# Antibody mutations against an MmcQ/YjbR family protein

The target is an MmcQ/YjbR family DNA-binding protein from Actinomycetes: MATAQDVRTLALTLPRTEEALVRDQTKFRVGRIVYVALSRDERSMGFAFPREERVALIASEPEKYFMPVPSDERYNWVRVWLAPLDEDELTELVVGAWAMVVPKRLSADRLAQMEARARRDEPAAPVKEDGVGDD

The starting antibody Fv, with each chain numbered sequentially: VH: QVQLVQSGAEVKKPGASVKVSCKASGYISKRIFINWMRQAPGQGLEWMGWINLYNDSTTYADKFQGRVTFTLDTSISTAYMELSRLRSDDTAVYYCARELALLPNFHLFKWGQGTLVTVSS VL: DVVMTQSPLSLPVTLGQPASISCRSSQSLLDSDGNNDLHWYLQKPGQSPQLLIYLASTRAWGVPDRFSGSGSGTDFTLKISRVEAEDVGVYYCMQSFRVPYTFGQGTKLEIK

Backbone model:
Amino acid sequence: MATAQDVRTLALTLPRTEEALVRDQTKFRVGRIVYVALSRDERSMGFAFPREERVALIASEPEKYFMPVPSDERYNWVRVWLAPLDEDELTELVVGAWAMVVPKRLSADRLAQMEARARRDEPAAPVKEDGVGDD
Amino acid sequence: QVQLVQSGAEVKKPGASVKVSCKASGYISKRIFINWMRQAPGQGLEWMGWINLYNDSTTYADKFQGRVTFTLDTSISTAYMELSRLRSDDTAVYYCARELALLPNFHLFKWGQGTLVTVSS
Amino acid sequence: DVVMTQSPLSLPVTLGQPASISCRSSQSLLDSDGNNDLHWYLQKPGQSPQLLIYLASTRAWGVPDRFSGSGSGTDFTLKISRVEAEDVGVYYCMQSFRVPYTFGQGTKLEIK
């Protein structure tokens, strides 16, 4: 069952993420773009999610996902209760939200790495040295 | 709680084919690989391959190349594994597993409940 | 293919005592991001495998802290500090460094 501390721990592993406390609400952002915000009571979070897909997400599990407040409905944003979430659910939501706000090269690297595992000529992980670029 | 639900057990004759379904509920991310493994009775686990939900590309372990096909029906969030020209040594529990294709610091697998396929004459 | 070798294959243990399972790979599992692509699973009787430890040392959620993983490169260890009855089952190491993904042979843990 996910907690606010699980959200903090996960988000702070993501590149370029900064934690901010704004009017007693914990937020995680890249630059000035917030991609996750904990509720003040820390029982739920808002996260970046495509606006056009939001209604379907809520309909799929309406006891878990819910609409943001009316003032936030214009954004790519949706909310979720934390307690029902397991590790891979929370990870998918938080990393997915982060991927919406970073350059696509940062968010696409893992998918490409997994496909590269299938190629027989892909080298073993190289030893990195100062001044040597990634292979 | 199980998030991947597989089709029920099957009994097949040698030479037949079997198609196992794996319905993934609750997630909408395309950053997923559906892996297929099998486990013969009393034996270890064997990876059969995967299908990439992002672009539908497939990779098959060499042992199964030419006999196995992975497909998706995204309208019902279901992956399929079809194994042809069955032999008695294909008797096994077949598992699907959802692998999240996230950042390098995460490697999360969630397994279906398994589908027993028995091949007997 | 990467060959994964577990020892021991059979591990009878007295309740409350520690247990240790070794896994060796035929090549280094250390990837370009500095992670060891080695994972530990427990398959309890009659169940599908469940993840215990990923990337050699990271405990999955809900896994008791009596489970720990260590090692790097080719040599990895799963430790259980105090074995409980619910820990009975078959433990597998698995590598995701290259396809085909491969598993160790399994270590059957039993209470004696």

All complexes here are modeled, and all binding outcomes are predictions rather than measurements.

## Design 1: heavy Tyr27 to Ser and heavy Phe33 to Asn

The predicted consequence of these CDR-H1 mutations is a large loss of binding. In the starting design, Tyr27 grazes target Glu92, while Phe33 rests against target Leu111, Met114 and Glu115. The variant cannot be placed reliably. Losing nonpolar surface may be responsible, and the start remains the incumbent.

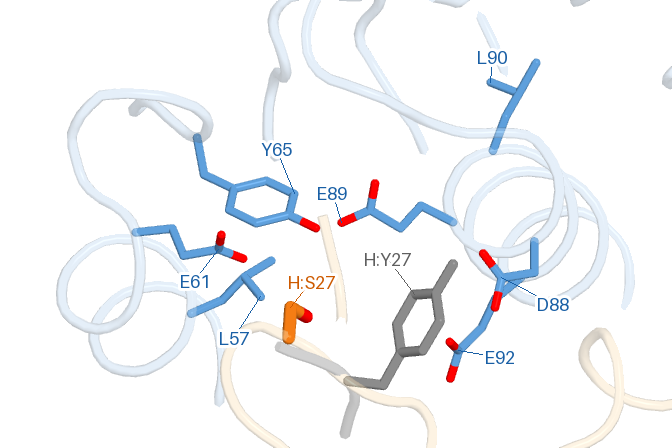
Heavy Tyr27 (gray) to Ser (orange), overlaid on the earlier pose, with target residues (blue) including Leu57, Glu89 and Glu92. These views use one predicted model apiece and draw its polar contacts as dashes; only those that persist from model to model count as bonds in the text.

## Design 2: heavy Ser29 to Phe and light Ser96 to Thr

This pair leaves the antibody a stronger predicted binder. In CDR-H1, Ser29 hydrogen-bonds to target Glu92; Phe29 instead lies against target Phe49, Glu92 and Leu93, plausibly burying a hydrophobic patch that serine cannot cover. In CDR-L3, Thr96 preserves a backbone hydrogen bond to target Arg117. Heavy Gln1 and Tyr27 also gain contacts. Neither mutation is tested alone, and both carry forward.

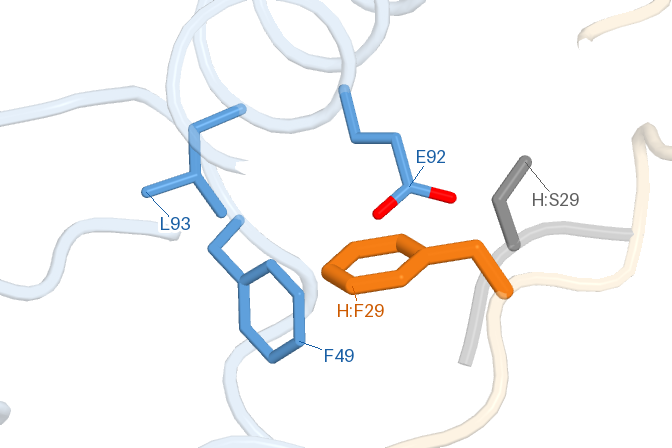
Heavy Ser29 to Phe, with target Phe49, Glu92 and Leu93.

## Design 3: heavy Leu103 to Tyr and light Trp61 to Arg

All told, this variant is predicted to bind far more weakly than the incumbent. Leu103 in CDR-H3 contacts target Val95 and Arg110. Trp61 in CDR-L2 spreads across target Ala2, Asp6, Asp86, Glu87 and Leu90. Arginine complements that acidity but may be a poor substitute for a broad ring. No dependable pose is available to check this.

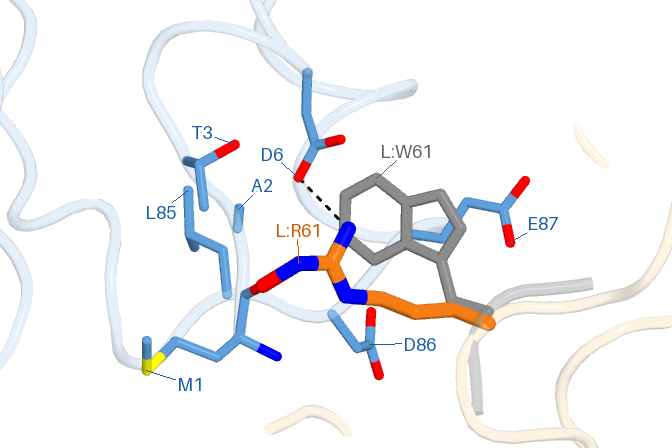
Light Trp61 to Arg, with target Ala2, Asp6, Asp86 and Glu87.

## Design 4: heavy Leu103 to Ile and heavy Leu108 to Val

This CDR-H3 variant is expected to bind much less strongly. The incumbent's Leu103 meets target Val95 and Arg110, and its Leu108 covers target Glu87, Asp88 and Thr91. Both replacements stay hydrophobic but branch nearer the backbone, which may disturb the loop's fit. Their contacts remain uncertain.

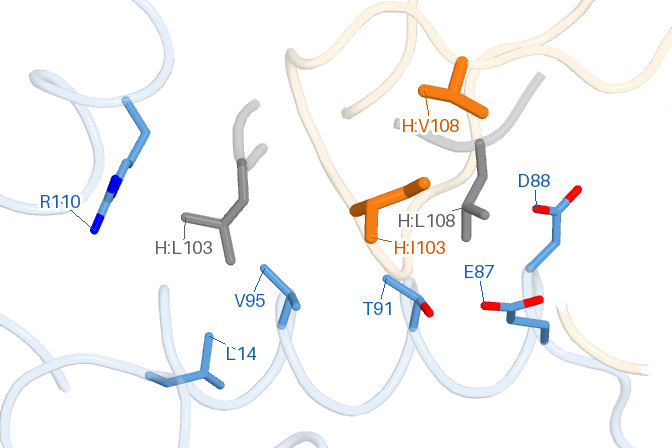
Heavy Leu103 to Ile and Leu108 to Val, overlaid on the earlier pose, with target Glu87, Thr91, Val95 and Arg110.

## Design 5: heavy Phe33 to Gln and heavy Leu108 to Pro

The computed effect on complex formation is a large loss. Phe33 contacts target Met114 in the incumbent, and Leu108 lies along the target helix at Glu87, Asp88 and Thr91. Glutamine adds polarity and proline constrains the backbone, but without a trustworthy pose either explanation is tentative.

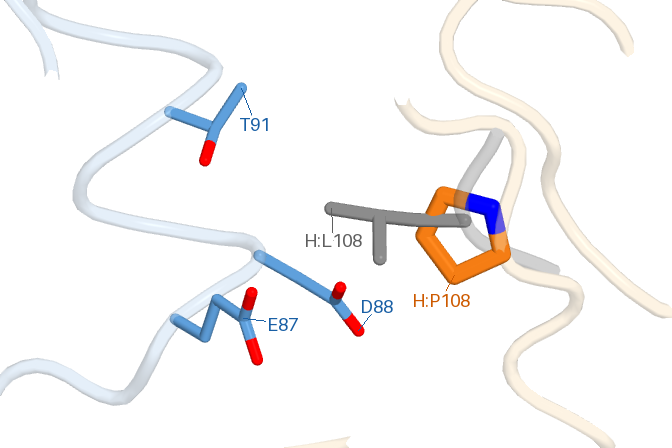
Heavy Leu108 to Pro, with target Glu87, Asp88 and Thr91.

## Design 6: heavy Leu103 to Ile and heavy Leu108 to Pro

These mutations leave a weaker predicted binder. Ile103 retains target Val95 and exchanges Arg110 for Thr91. Pro108 only brushes target Asp88, so lost packing is a likely cost. The drop is milder than in design 5, which shares the proline, suggesting that heavy Gln33 contributes there.

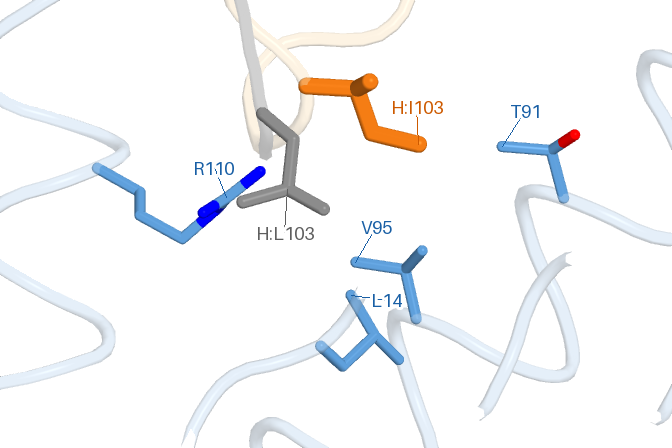
Heavy Leu103 to Ile, with target Leu14, Thr91, Val95 and Arg110.

## Design 7: heavy Phe33 to Tyr and heavy Asn55 to Asp

Overall, predicted binding is about the same. Tyr33 gives up packing against target Met114 and skims Glu115, while Asp55 in CDR-H2 loses a marginal contact with that glutamate. New contacts from heavy Val2 to target Glu89 and heavy Pro104 to target Arg110 may compensate. The incumbent stays.

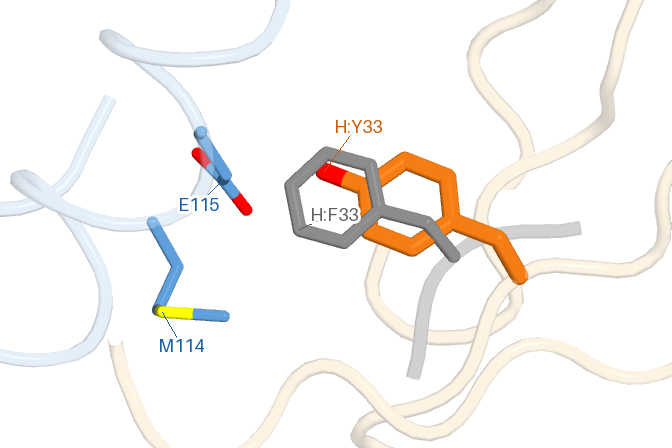
Heavy Phe33 to Tyr, with target Met114 and Glu115.

## Design 8: heavy Phe106 to Gly and light Tyr101 to Leu

This variant is expected to bind more strongly. In CDR-H3, Phe106 contacts target Leu10 and Thr91, whereas Gly106 merely grazes target Met114. Light Leu101 in CDR-L3 loses tyrosine's faint contact with that methionine. These local changes do not explain the gain. However, heavy Phe109 takes over from heavy Leu108 against target Glu87 and Asp88, so glycine may let the loop settle differently. Both mutations carry forward.

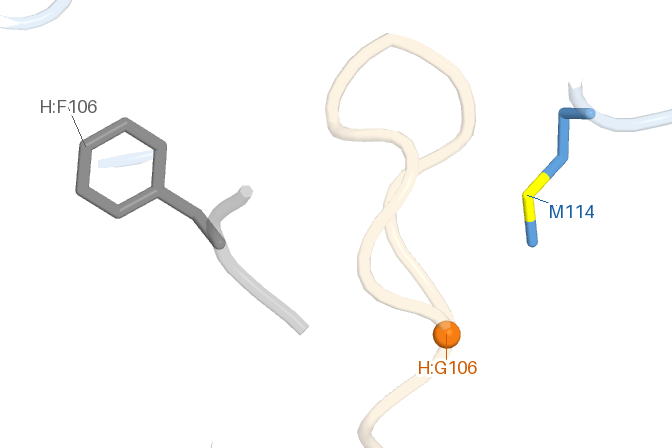
Heavy Phe106 to Gly, with the old binder overlaid on the new pose beside target Met114.

## Design 9: heavy Phe29 to Ile and heavy Arg98 to Asn

The predicted result is a large loss of binding. The incumbent's Phe29 covers target Phe49, Glu92 and Leu93, and its Arg98 in CDR-H3 forms salt bridges with target Asp88 and Glu92. No reliable pose emerges. Removing the ring, the positive charge or both could account for this.

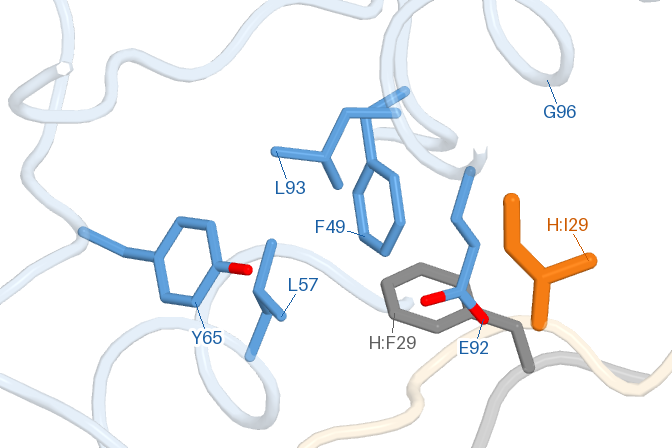
Heavy Phe29 to Ile, with target Phe49, Leu57, Glu92 and Leu93.

## Design 10: heavy Arg31 to Tyr and heavy Phe33 to Val

These CDR-H1 mutations make a stronger predicted binder. Arg31 scarcely reaches target Ala99, whereas Tyr31 settles against target Leu111. Val33 maintains the contact with target Met114, so a ring appears unnecessary there. Added hydrophobic packing may outweigh the contact lost between heavy Trp50 and target Ala118. This design becomes the incumbent.

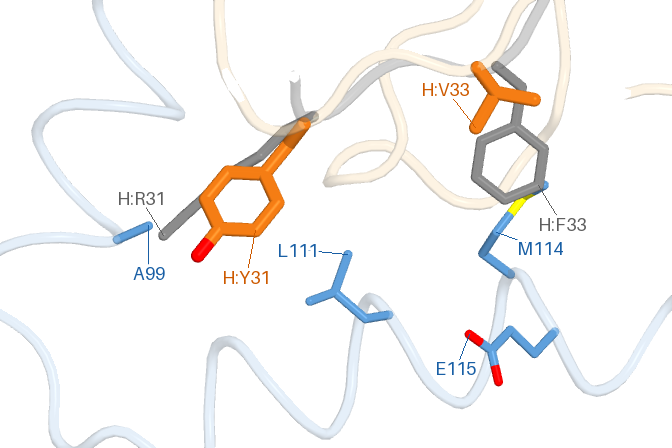
Heavy Arg31 to Tyr and Phe33 to Val, with target Ala99, Leu111 and Met114.

## Design 11: light Trp61 to His and light Thr96 to Asp

All told, modeled binding is far weaker. Histidine offers less surface than Trp61 spreads over the target patch around Ala2 and Glu87. Thr96 bonds to target Arg117 through its backbone, so a negative side chain need not help. The variant's placement is uncertain, and the two effects cannot be separated.

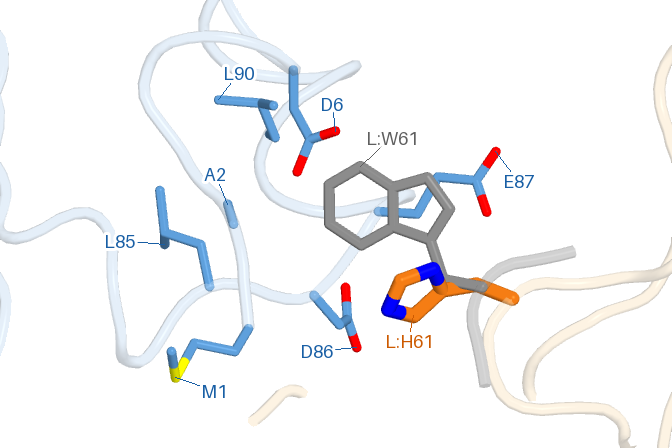
Light Trp61 to His, with target Ala2, Asp6, Glu87 and Leu90.

## Design 12: heavy Tyr54 to Ile and heavy Glu99 to Tyr

This variant is expected to bind less strongly. In CDR-H2, Ile54 keeps target Leu111 but loses tyrosine's hydrogen bond to Glu115. In CDR-H3, Tyr99 trades a salt bridge with target Arg117 for packing against Met114. The missing charge pair is a plausible cost, although heavy Phe29 also loses contact with target Leu57.

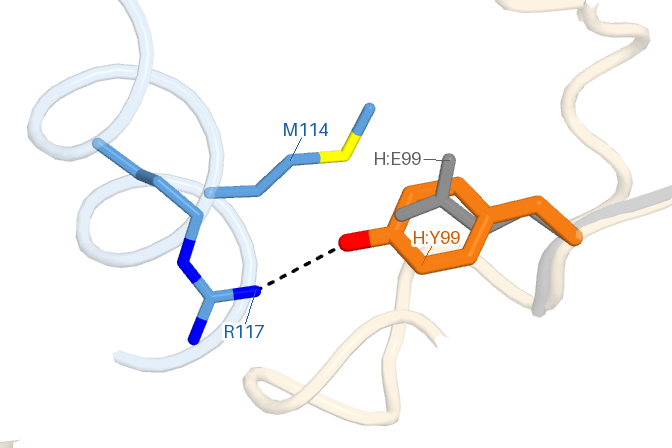
Heavy Glu99 to Tyr, with target Met114 and Arg117.

## Design 13: heavy Glu99 to Asp and light Phe97 to Ile

The computed consequence is a loss of binding strength. Asp99 keeps the negative charge but loses the salt bridge to target Arg117, only brushing Met114. Light position 97 in CDR-L3 grazes target Arg117 with either side chain. Aspartate is probably too short, so reach seems to matter alongside charge.

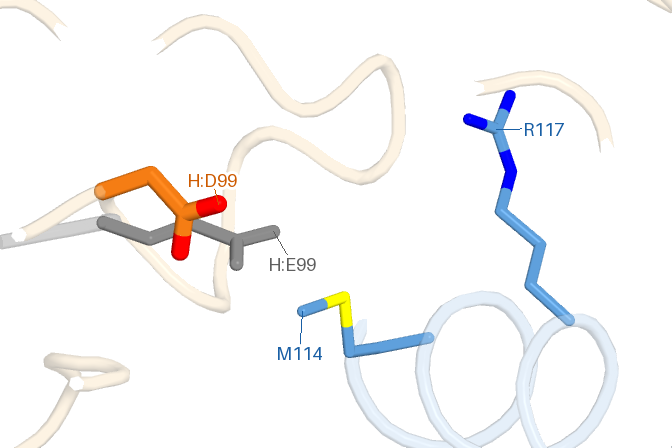
Heavy Glu99 to Asp, with target Met114 and Arg117.

## Design 14: heavy Phe29 to Leu and heavy Tyr54 to Leu

The two leucines leave a far weaker predicted binder. Leu29 holds target Phe49 and Glu92 but no longer reaches Leu57 or Leu93, suggesting that it underfills the patch. Leu54 retains target Leu111, while heavy positions 54 and 55 both lose hydrogen bonds to target Glu115. New light-chain contacts with target Arg120 apparently cannot compensate.

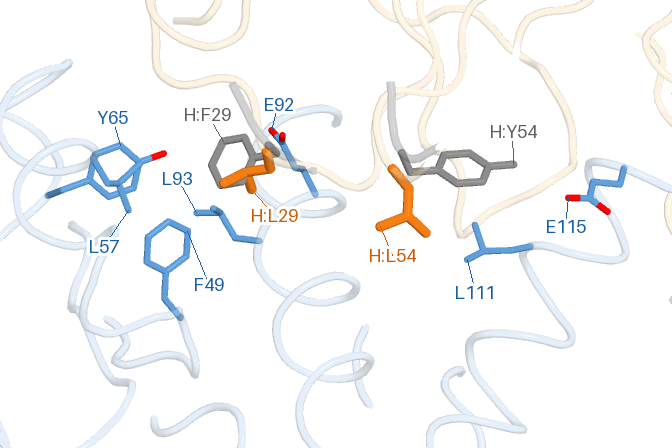
Heavy Phe29 to Leu and Tyr54 to Leu, with target Phe49, Leu57, Leu93, Leu111 and Glu115.

## Design 15: heavy Tyr54 to His and light Ser28 to Gly

On balance, this variant is predicted to bind about as well as the incumbent, which stays. His54 keeps target Leu111 without tyrosine's hydrogen bond to Glu115. Light position 28 in CDR-L1 makes no lasting contact either way. The hydrogen bond thus looks dispensable, pointing toward heavy positions 99 and 29 in designs 12 and 14, respectively.

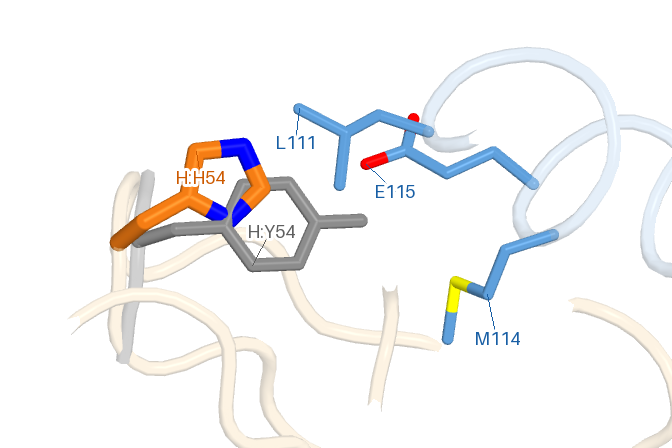
Heavy Tyr54 to His, with target Leu111, Met114 and Glu115.

## Design 16: heavy Gly26 to His and heavy Gly106 to Gln

This variant is expected to bind much less strongly. In CDR-H1, Gly26 skims target Ser60, whereas His26 leans on target Glu61. Gln106 loses glycine's slight contact with target Arg117. The binder shifts, and that arginine loses its interactions with heavy Trp50, heavy Glu99 and light Val99. Either glycine may supply space or flexibility that the incumbent's pose needs.

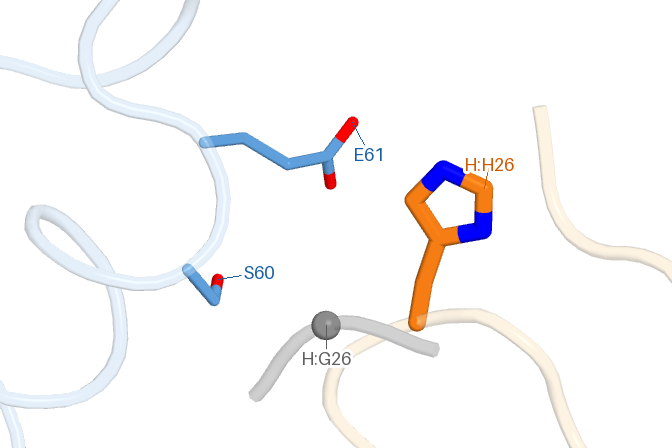
Heavy Gly26 to His, with target Ser60 and Glu61.

## What the predictions favor

Design 10 ranks best, with predicted binding far stronger than the start. It carries heavy Ser29 to Phe, Arg31 to Tyr, Phe33 to Val and Phe106 to Gly, plus light Ser96 to Thr and Tyr101 to Leu.

Its sequence: VH: QVQLVQSGAEVKKPGASVKVSCKASGYIFKYIVINWMRQAPGQGLEWMGWINLYNDSTTYADKFQGRVTFTLDTSISTAYMELSRLRSDDTAVYYCARELALLPNGHLFKWGQGTLVTVSS VL: DVVMTQSPLSLPVTLGQPASISCRSSQSLLDSDGNNDLHWYLQKPGQSPQLLIYLASTRAWGVPDRFSGSGSGTDFTLKISRVEAEDVGVYYCMQTFRVPLTFGQGTKLEIK

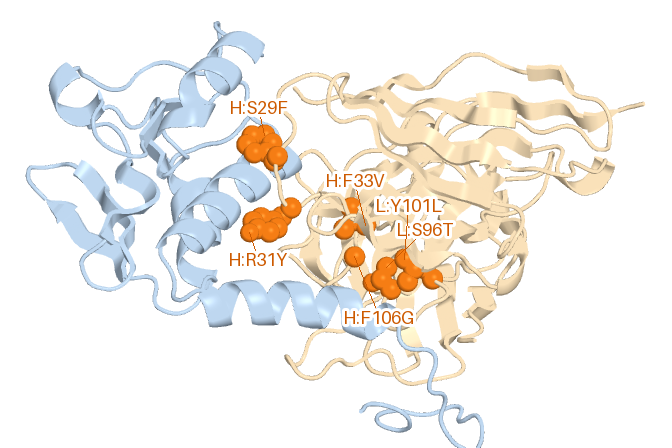
The final complex, with the target pale blue, the binder pale orange and side chains differing from the start as orange spheres.

The predictions favor large rings at two sites: heavy Phe29 against target Phe49, Leu57 and Leu93, and light Trp61 against target Ala2, Glu87 and Leu90. Target Leu111 and Met114 suit nonpolar surface, supplied by heavy Tyr31, Val33, Trp50 and Tyr54. Heavy Leu100, Leu102 and Leu103 cover the target helix around Thr91 and Val95.

They also favor matched charges: heavy Arg98 and Lys110 against the target's Asp86, Asp88 and Glu92 cluster, and heavy Glu99 reaching target Arg117, which light Thr96 and Val99 hold through backbone hydrogen bonds.

Because every design pairs mutations, advice on single positions remains an inference. The predictions disfavor smaller side chains at heavy 29 or light 61, polar amides at heavy 33, breaking the salt bridges at heavy 98 or 99, and replacing the glycines at heavy 26 and 106 together.